# Substitutions in a minibinder against a Fur family transcriptional regulator

The binder covers an arginine-rich surface of helices and loops on a Fur family transcriptional regulator from Rhodospirillales. It has 72 residues and meets this surface mainly through its β-strands.

Target sequence: MARTRAHNPRPFKREKHDHRRCVTTALDRAAKVCAAKGARLTAIRRQVLELVWQSHRPAGAYDILAALGRKRDYVAPPTVYRALEFLRAQGLVHRIESLNAFVGCERPGEPHCGQFLICRACGRAAEMADGRIEAAVRRGLAEAGFALERPTVEALGLCPDCQPPAEAGNA

Starting binder: MRVKATVELDGETFKADFKDVKPNGYTHYTFDNGYWIEVSWFADPGTIYVDLYDKDDNLLKELAYPVEYIEQ

Backbone model:
Amino acid sequence: MARTRAHNPRPFKREKHDHRRCVTTALDRAAKVCAAKGARLTAIRRQVLELVWQSHRPAGAYDILAALGRKRDYVAPPTVYRALEFLRAQGLVHRIESLNAFVGCERPGEPHCGQFLICRACGRAAEMADGRIEAAVRRGLAEAGFALERPTVEALGLCPDCQPPAEAGNA
Amino acid sequence: MRVKATVELDGETFKADFKDVKPNGYTHYTFDNGYWIEVSWFADPGTIYVDLYDKDDNLLKELAYPVEYIEQ
């Protein structure tokens, strides 16, 4: 029997969804993931994670540093980088390599290959998990003899909210 | 990897022996007064951090070493 990966048919959240619930859910799951691993989700780590989840747009370290400065006394840039690396190591955030920015992980605590959709119009990013994409990458790399360590797929395009109405050129 | 951590702060010495630090792992030791040391290993680029926190999880001191200095 073929192993089936989780399928997310609608990775982009609707613009008017209750985002506060998304943030609350992510923080609750982060606390559980950290507790299970014996890792501490300190106040600064939780605050950085909350800021990463502030919107569905990838957040750069500079943006996070600036937002922390509005809420705290001086925060050194290495403090933010260290918190982001902790969160990434715990599987709580993903780094979007092409943007050098971070997005919250929709499935913390689960092994998975990163498949990210990036909207060039609004800047939102979404994570999906499609076993067919993962299998194609692994098969092609195996044919090349490449010792794959960590696959990442980044796709640039338009999210549903940024797509124009269907053109009626053939009609 | 084994990491013997010593952190000096304001004339006080904090020591803990971490016997099995994993690559990209985080491990901690909590002292009787609630202060704690966290050792973390960033395998890329190969840095070991030794961080001292107070009982309220405020970072008090951060030490960083290239992993080759630990020689574990």
């Amino acid at each position: 029997m073929a192993r089936t990966r989780a399928h997310n048919p609608r990775p982009f959240k609707r613009e008017k969804h209750d985002h506060r619930r998304c943030v609350t859910t992510a923080l609750d799951r982060a606390a559980k993931v950290c507790a299970a691993k014996g890792a501490r989700l300190t106040a600064i780590r939780r605050q950085v994670l909350e800021l990463v989840w502030q919107s569905h747009r990838p957040a750069g370290a500079y943006d996070i540093l600036a937002a922390l400065g509005r809420k705290r006394d001086y925060v050194a840039p290495p403090t933010v980088y260290r918190a982001l690396e902790f969160l990434r190591a715990q599987g709580l955030v993903h780094r979007i390599e092409s943007l050098n920015a971070f997005v919250g992980c929709e499935r913390p605590g689960e092994p998975h290959c990163g498949q990210f959709l990036i909207c060039r119009a609004c800047g939102r990013a979404a994570e999906m998990a499609d076993g067919r994409i993962e299998a194609a990458v692994r098969r092609g790399l195996a044919e090349a003899g490449f010792a794959l360590e960590r696959p990442t797929v980044e796709a640039l395009g338009l999210c549903p909210d940024c797509q124009p109405p269907a053109e009626a050129g053939n009609a | 990897m084994r990491v013997k951590a010593t952190v000096e702060l304001d004339g006080e010495t904090f020591k803990a022996d971490f016997k099995d630090v994993k690559p990209n792992g985080y491990t901690h030791y909590t002292f009787d007064n609630g202060y704690w040391i966290e050792v973390s290993w960033f395998a890329d680029p190969g840095t070991i951090y030794v961080d001292l926190y107070d009982k309220d999880d405020n970072l008090l001191k951060e030490l960083a070493y290239p992993v080759e200095y630990i020689e574990q």

All structures and effects on binding described here are computational predictions rather than measurements. Each candidate is made from, and compared with, the parent, meaning the best design so far. All substitutions are in the binder.

## 1. His28Gln and Glu38Tyr

After His28Gln and Glu38Tyr, the binder is predicted to bind far more loosely. In the parent, His28 hydrogen-bonds to the backbone of target Gly38 and rests against Arg40, while binder Glu38 forms a salt bridge with target Arg45. The candidate cannot be placed reliably, perhaps because tyrosine lacks the charge for that bridge.

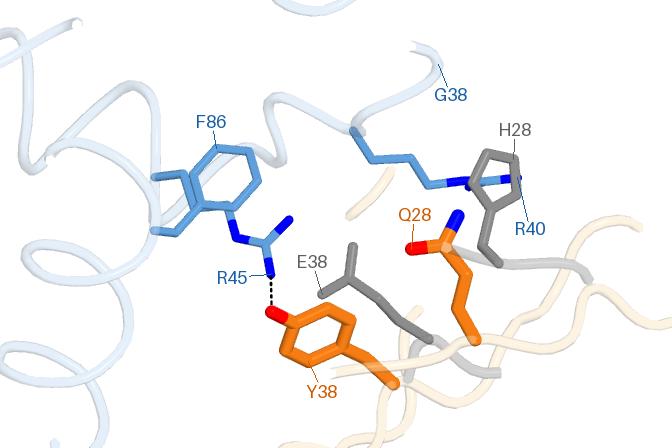
His28Gln and Glu38Tyr near target Gly38, Arg40 and Arg45, with old side chains gray, new ones orange and target residues blue. Dashes in these pictures mark polar contacts in a single prediction; the text follows the consensus of the predictions, so the two can differ.

## 2. Tyr26Glu and Phe42Tyr

Should Tyr26Glu and Phe42Tyr be adopted, the target is expected to be held more weakly. Tyr26 lies against target Phe86 and hydrogen-bonds to its backbone, whereas Glu26 bonds to target Gln90 and the binder shifts. Either ring at position 42 contacts target Glu85, so lost packing at position 26 is the likelier cause.

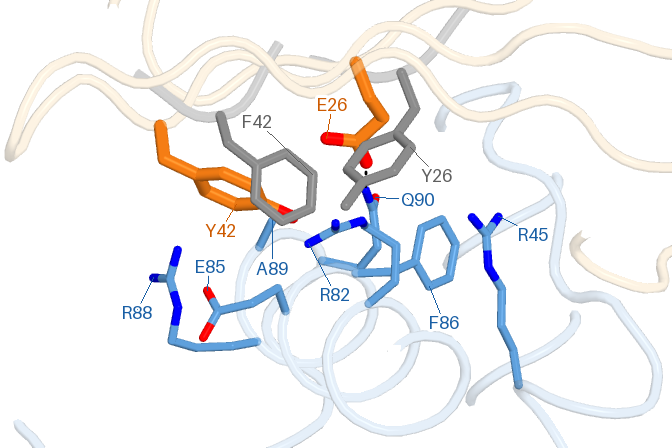
Tyr26Glu and Phe42Tyr near target Glu85, Phe86 and Gln90.

## 3. Tyr26Phe and Glu38Trp

The pair Tyr26Phe and Glu38Trp greatly underperforms the parent in predicted binding. No dependable complex emerges. Phenylalanine lacks a hydroxyl to offer the backbone of target Phe86, and tryptophan replaces the partner of target Arg45 with neutral bulk; either could contribute.

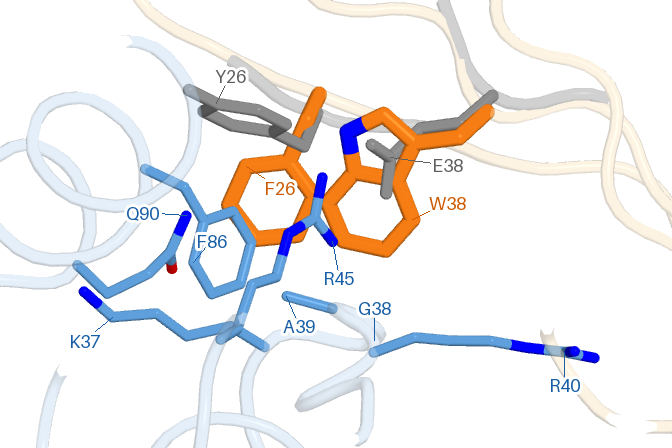
Tyr26Phe and Glu38Trp, superposed on the parent's pose, near target Arg45 and Phe86.

## 4. Trp36Tyr and Asp57Ser

The binder bearing Trp36Tyr and Asp57Ser is predicted to stick less well than the parent. The smaller ring on strand 4 still meets target Arg40 but no longer reaches Thr42. Ser57, in a binder loop, touches Thr42 but gives up aspartate's salt bridge to Arg40, a plausible cost on this basic surface.

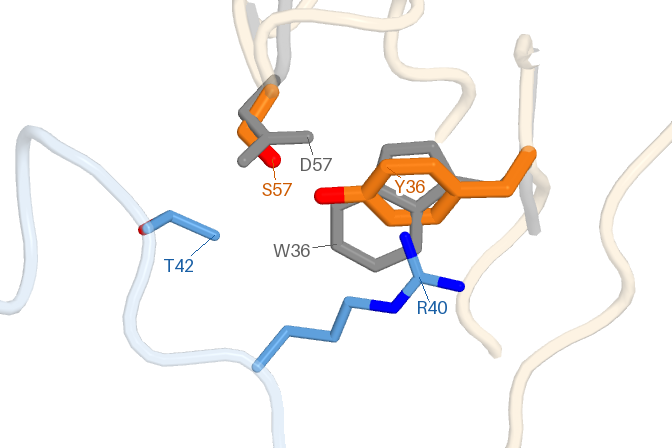
Trp36Tyr and Asp57Ser beside target Arg40 and Thr42.

## 5. Tyr49Gln and Tyr53Gly

Modeling suggests that, upon Tyr49Gln and Tyr53Gly, the binder loses much of its affinity. Both positions lie on strand 5, where Tyr49 leans on target Arg82 and Tyr53 grazes target Arg45. The candidate's placement is uncertain. Removing both rings may cost packing, and glycine may also destabilize the strand.

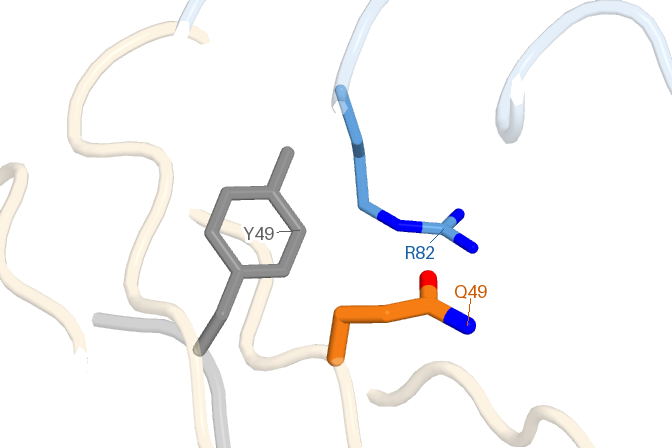
Tyr49Gln beside target Arg82.

## 6. His28Tyr and Phe42Thr

When His28Tyr and Phe42Thr are modeled, the complex is stabilized, and this candidate becomes the parent. On strand 3, Tyr28 covers target Ala39 and Arg40 and hydrogen-bonds to the backbone of Arg40 instead of Gly38. Binder Thr42 scarcely reaches target Glu85, and Asp57 loses its contacts with target Arg40 and Thr42. The broader fit of tyrosine may outweigh these losses.

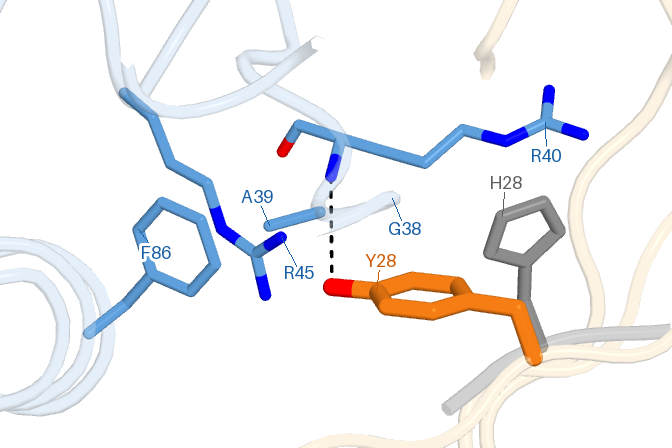
His28Tyr near target Gly38, Ala39 and Arg40.

## 7. Tyr28Glu and Tyr49Phe

After Tyr28Glu and Tyr49Phe, binding is predicted to be looser. Glu28 forms a salt bridge with target Arg40 but surrenders the backbone bond and the Ala39 contact, while Phe49 still meets target Arg82. The binder shifts, restoring the Asp57 contacts but breaking hydrogen bonds from its Tyr26 and Thr30. Extra charge pairing apparently does not compensate.

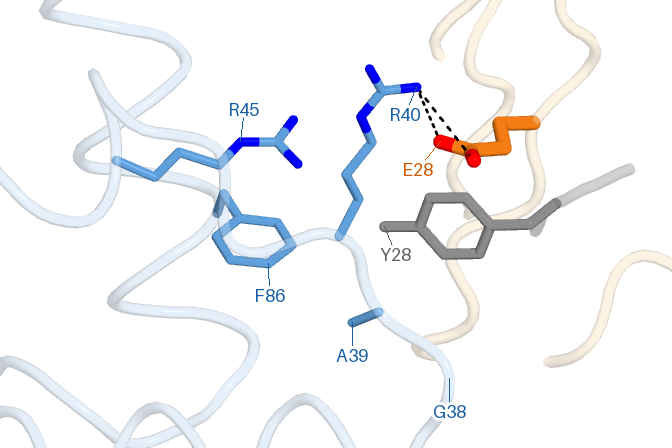
Tyr28Glu near target Ala39 and Arg40.

## 8. Tyr26Arg and Glu38Arg

With Tyr26Arg and Glu38Arg, the target is expected to be held far more weakly. No trustworthy arrangement is found. The ring that met target Phe86 and Ala89 is gone, and the charge facing target Arg45 is reversed, so repulsion is a reasonable explanation.

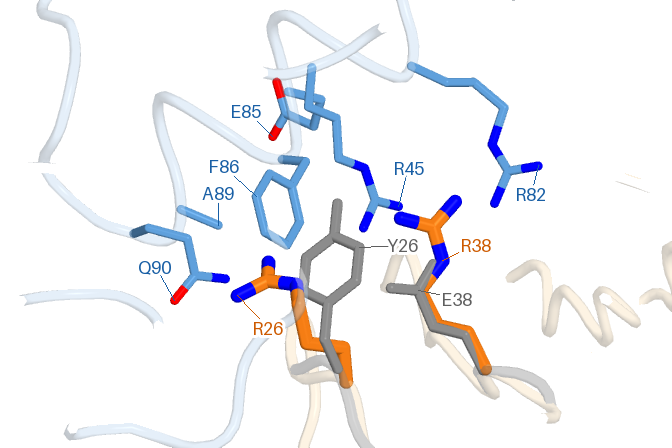
Tyr26Arg and Glu38Arg, overlaid on the parent's pose, near target Arg45, Phe86 and Ala89.

## 9. Tyr26Gln and Trp36Phe

The pair Tyr26Gln and Trp36Phe roughly matches the parent in predicted binding and is not retained. Gln26 keeps contact with target Phe86 without the backbone bond, and Phe36 meets target Arg40 but not Thr42. Binder Thr30 releases Arg40, while Asp57 regains its bridge to it and Glu62 hydrogen-bonds to target Thr79. Gains and losses seem to cancel.

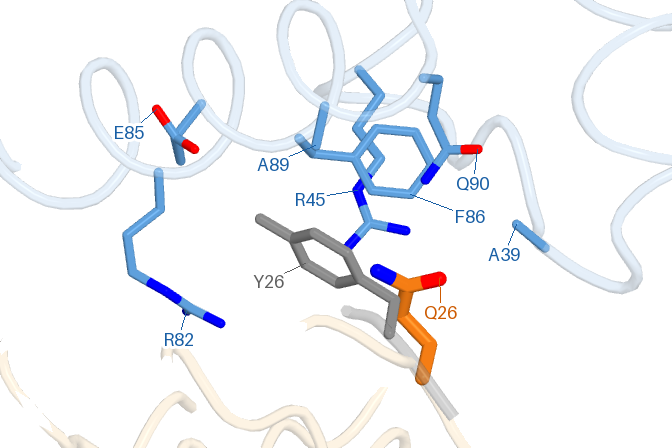
Tyr26Gln near target Phe86 and Ala89.

## 10. Glu38Tyr and Tyr49Phe

The binder bearing Glu38Tyr and Tyr49Phe is predicted to stick far worse than the parent. Its position on the target is unresolved. Because Phe49 can still contact target Arg82 in candidate 7, suspicion falls on the lost bridge from Glu38 to target Arg45.

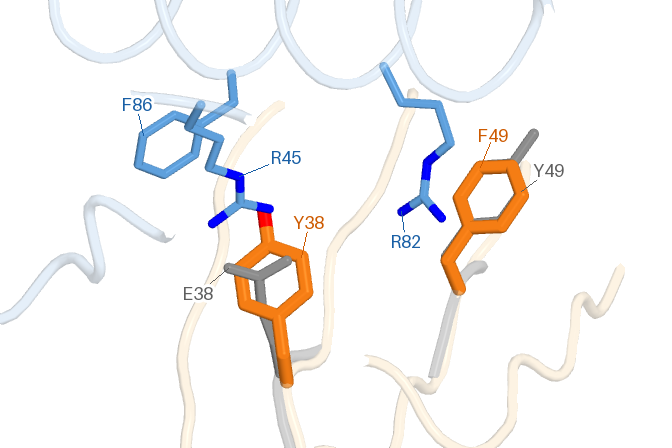
Glu38Tyr and Tyr49Phe, superposed on the parent's pose, near target Arg45 and Arg82.

## 11. Trp36Phe and Asn58Glu

Modeling suggests that, upon Trp36Phe and Asn58Glu, the binder gains affinity, and both are carried forward. Loop residue Asn58 has no stable partner, whereas Glu58 rests on target Ala43 and forms a salt bridge with Arg72. Binder Asp57 adds a backbone-to-backbone hydrogen bond with Ala43, although Tyr26 loses its bond to target Phe86. The changes at binder positions 30, 36 and 62 and the restored Asp57 bridge echo candidate 9, which points to Glu58 without isolating it.

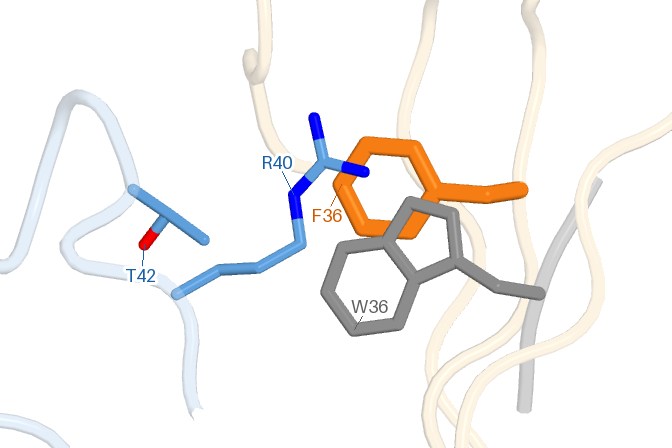
Trp36Phe beside target Arg40 and Thr42.

## 12. Tyr53Glu and Asp57Asn

When Tyr53Glu and Asp57Asn are modeled, the complex is strongly destabilized. Both positions still touch target Thr42, and Asn57 keeps the backbone bond to target Ala43, but the neutral amide forfeits the Arg40 salt bridge. The contacts alone hardly explain so large a loss; the Tyr53 ring may also support the binder's sheet.

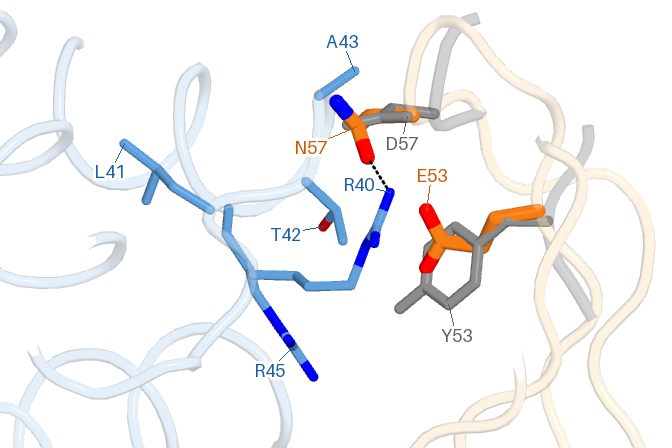
Tyr53Glu and Asp57Asn near target Arg40, Thr42 and Ala43.

## 13. Glu58Asp and Glu62Met

After Glu58Asp and Glu62Met, the binder is predicted to bind far more loosely. The shorter Asp58 still pairs with target Arg72, but the loop loses its packing and backbone bond at target Ala43. On strand 6, Met62 lies against target Pro78, Thr79 and Arg82, without glutamate's hydrogen bond to Thr79 or bridge to Arg82. Nonpolar contact seems a poor exchange for these interactions.

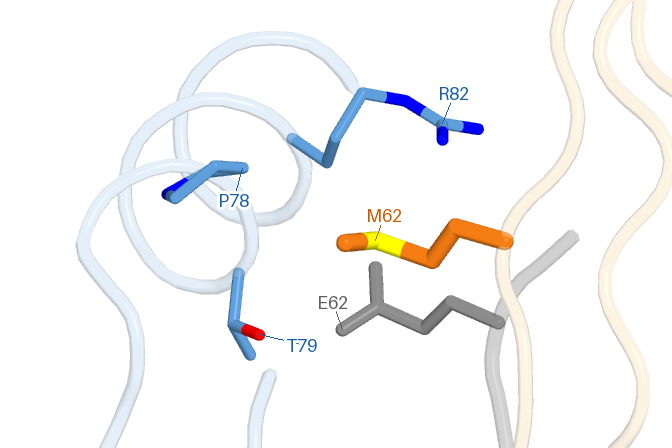
Glu62Met near target Pro78, Thr79 and Arg82.

## 14. Tyr28Met and Glu58Asp

Should Tyr28Met and Glu58Asp be adopted, the predicted hold on the target is much weaker. Met28 touches target Arg40 but neither bonds to its backbone nor covers Ala39. Here Asp58 misses target Arg72 and only brushes Ala43, suggesting that aspartate is too short to serve both.

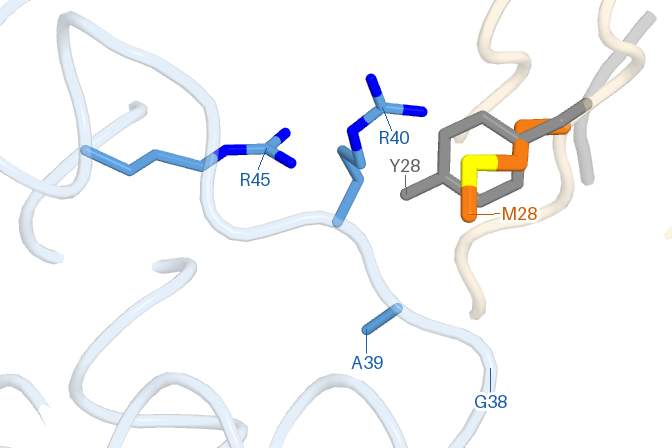
Tyr28Met near target Ala39 and Arg40.

## 15. Thr30Asp and Pro45Glu

The pair Thr30Asp and Pro45Glu outperforms the parent in predicted binding, and both are kept. On strand 3, Asp30 turns a glancing contact with target Arg40 into a salt bridge, as Asp57 gives up its own. Loop position 45 has no lasting target contact before or after. The new bridge is the likelier cause, although the added negative charge of Glu45 could help.

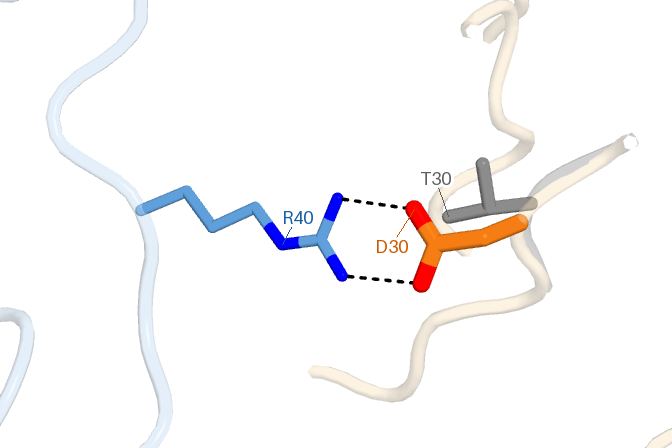
Thr30Asp beside target Arg40.

## 16. Glu38Met and Glu62Gln

The binder bearing Glu38Met and Glu62Gln is predicted to stick much worse than the parent. No reliable binding mode is obtained. Both replacements approximate glutamate's size, so the missing charges opposite target Arg45 and Arg82 are the probable cause.

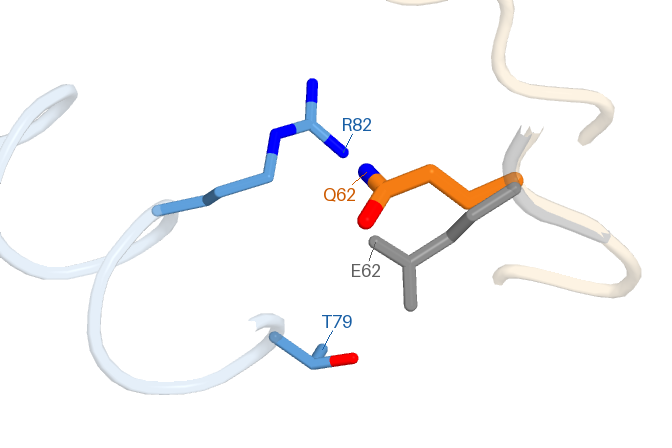
Glu62Gln, overlaid on the parent's pose, near target Thr79 and Arg82.

## 17. Phe36Trp and Asp56Asn

Modeling suggests that, upon Phe36Trp and Asp56Asn, affinity falls sharply. Trp36 reaches target Thr42 as well as Arg40, while loop position 56 loses a faint contact with target Ala43. Binder Asp57 and Glu62 no longer lie against target Thr42 and Thr79, respectively. Earlier parents tolerate tryptophan, so crowding in this context or the lost charge may matter, but the contacts leave the size of the drop unexplained.

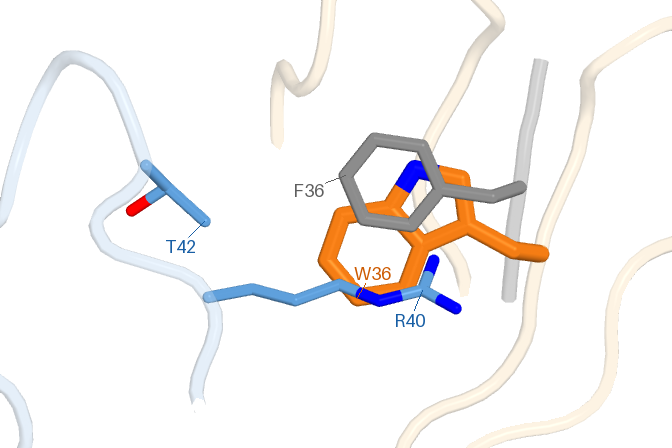
Phe36Trp beside target Arg40 and Thr42.

## Final design and target preferences

Candidate 15 is the best design overall, with predicted binding far better than that of the starting binder. It carries His28Tyr, Thr30Asp, Trp36Phe, Phe42Thr, Pro45Glu and Asn58Glu, and its interface is modeled with confidence.

Final binder: MRVKATVELDGETFKADFKDVKPNGYTYYDFDNGYFIEVSWTADEGTIYVDLYDKDDELLKELAYPVEYIEQ

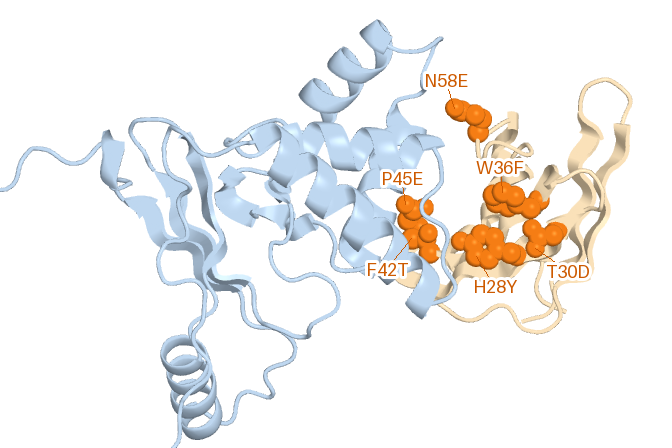
The final complex, with the target pale blue, the binder pale orange and side chains that differ from the start as orange spheres.

The predictions favor an acidic binder residue opposite each of four target arginines: Asp30 for Arg40, Glu38 for Arg45, Glu58 for Arg72, and Asp51 with Glu62 for Arg82. The case for Glu38 is the most consistent, since every candidate lacking it has no reliable placement, although each also carries a second substitution.

They also favor aromatic rings beside these charges: Tyr28 and Phe36 against target Arg40, Tyr49 against target Arg82, and Tyr53 against target Thr42. Binder Tyr26 covers target Phe86, though glutamine appears tolerable there, and the Asp57 backbone ties the loop to target Ala43. On the evidence of these paired substitutions, the changes to avoid are neutralizing or reversing the interface acids, shortening Glu58, and trading the tyrosines at positions 26, 28 or 53 for more negative charge.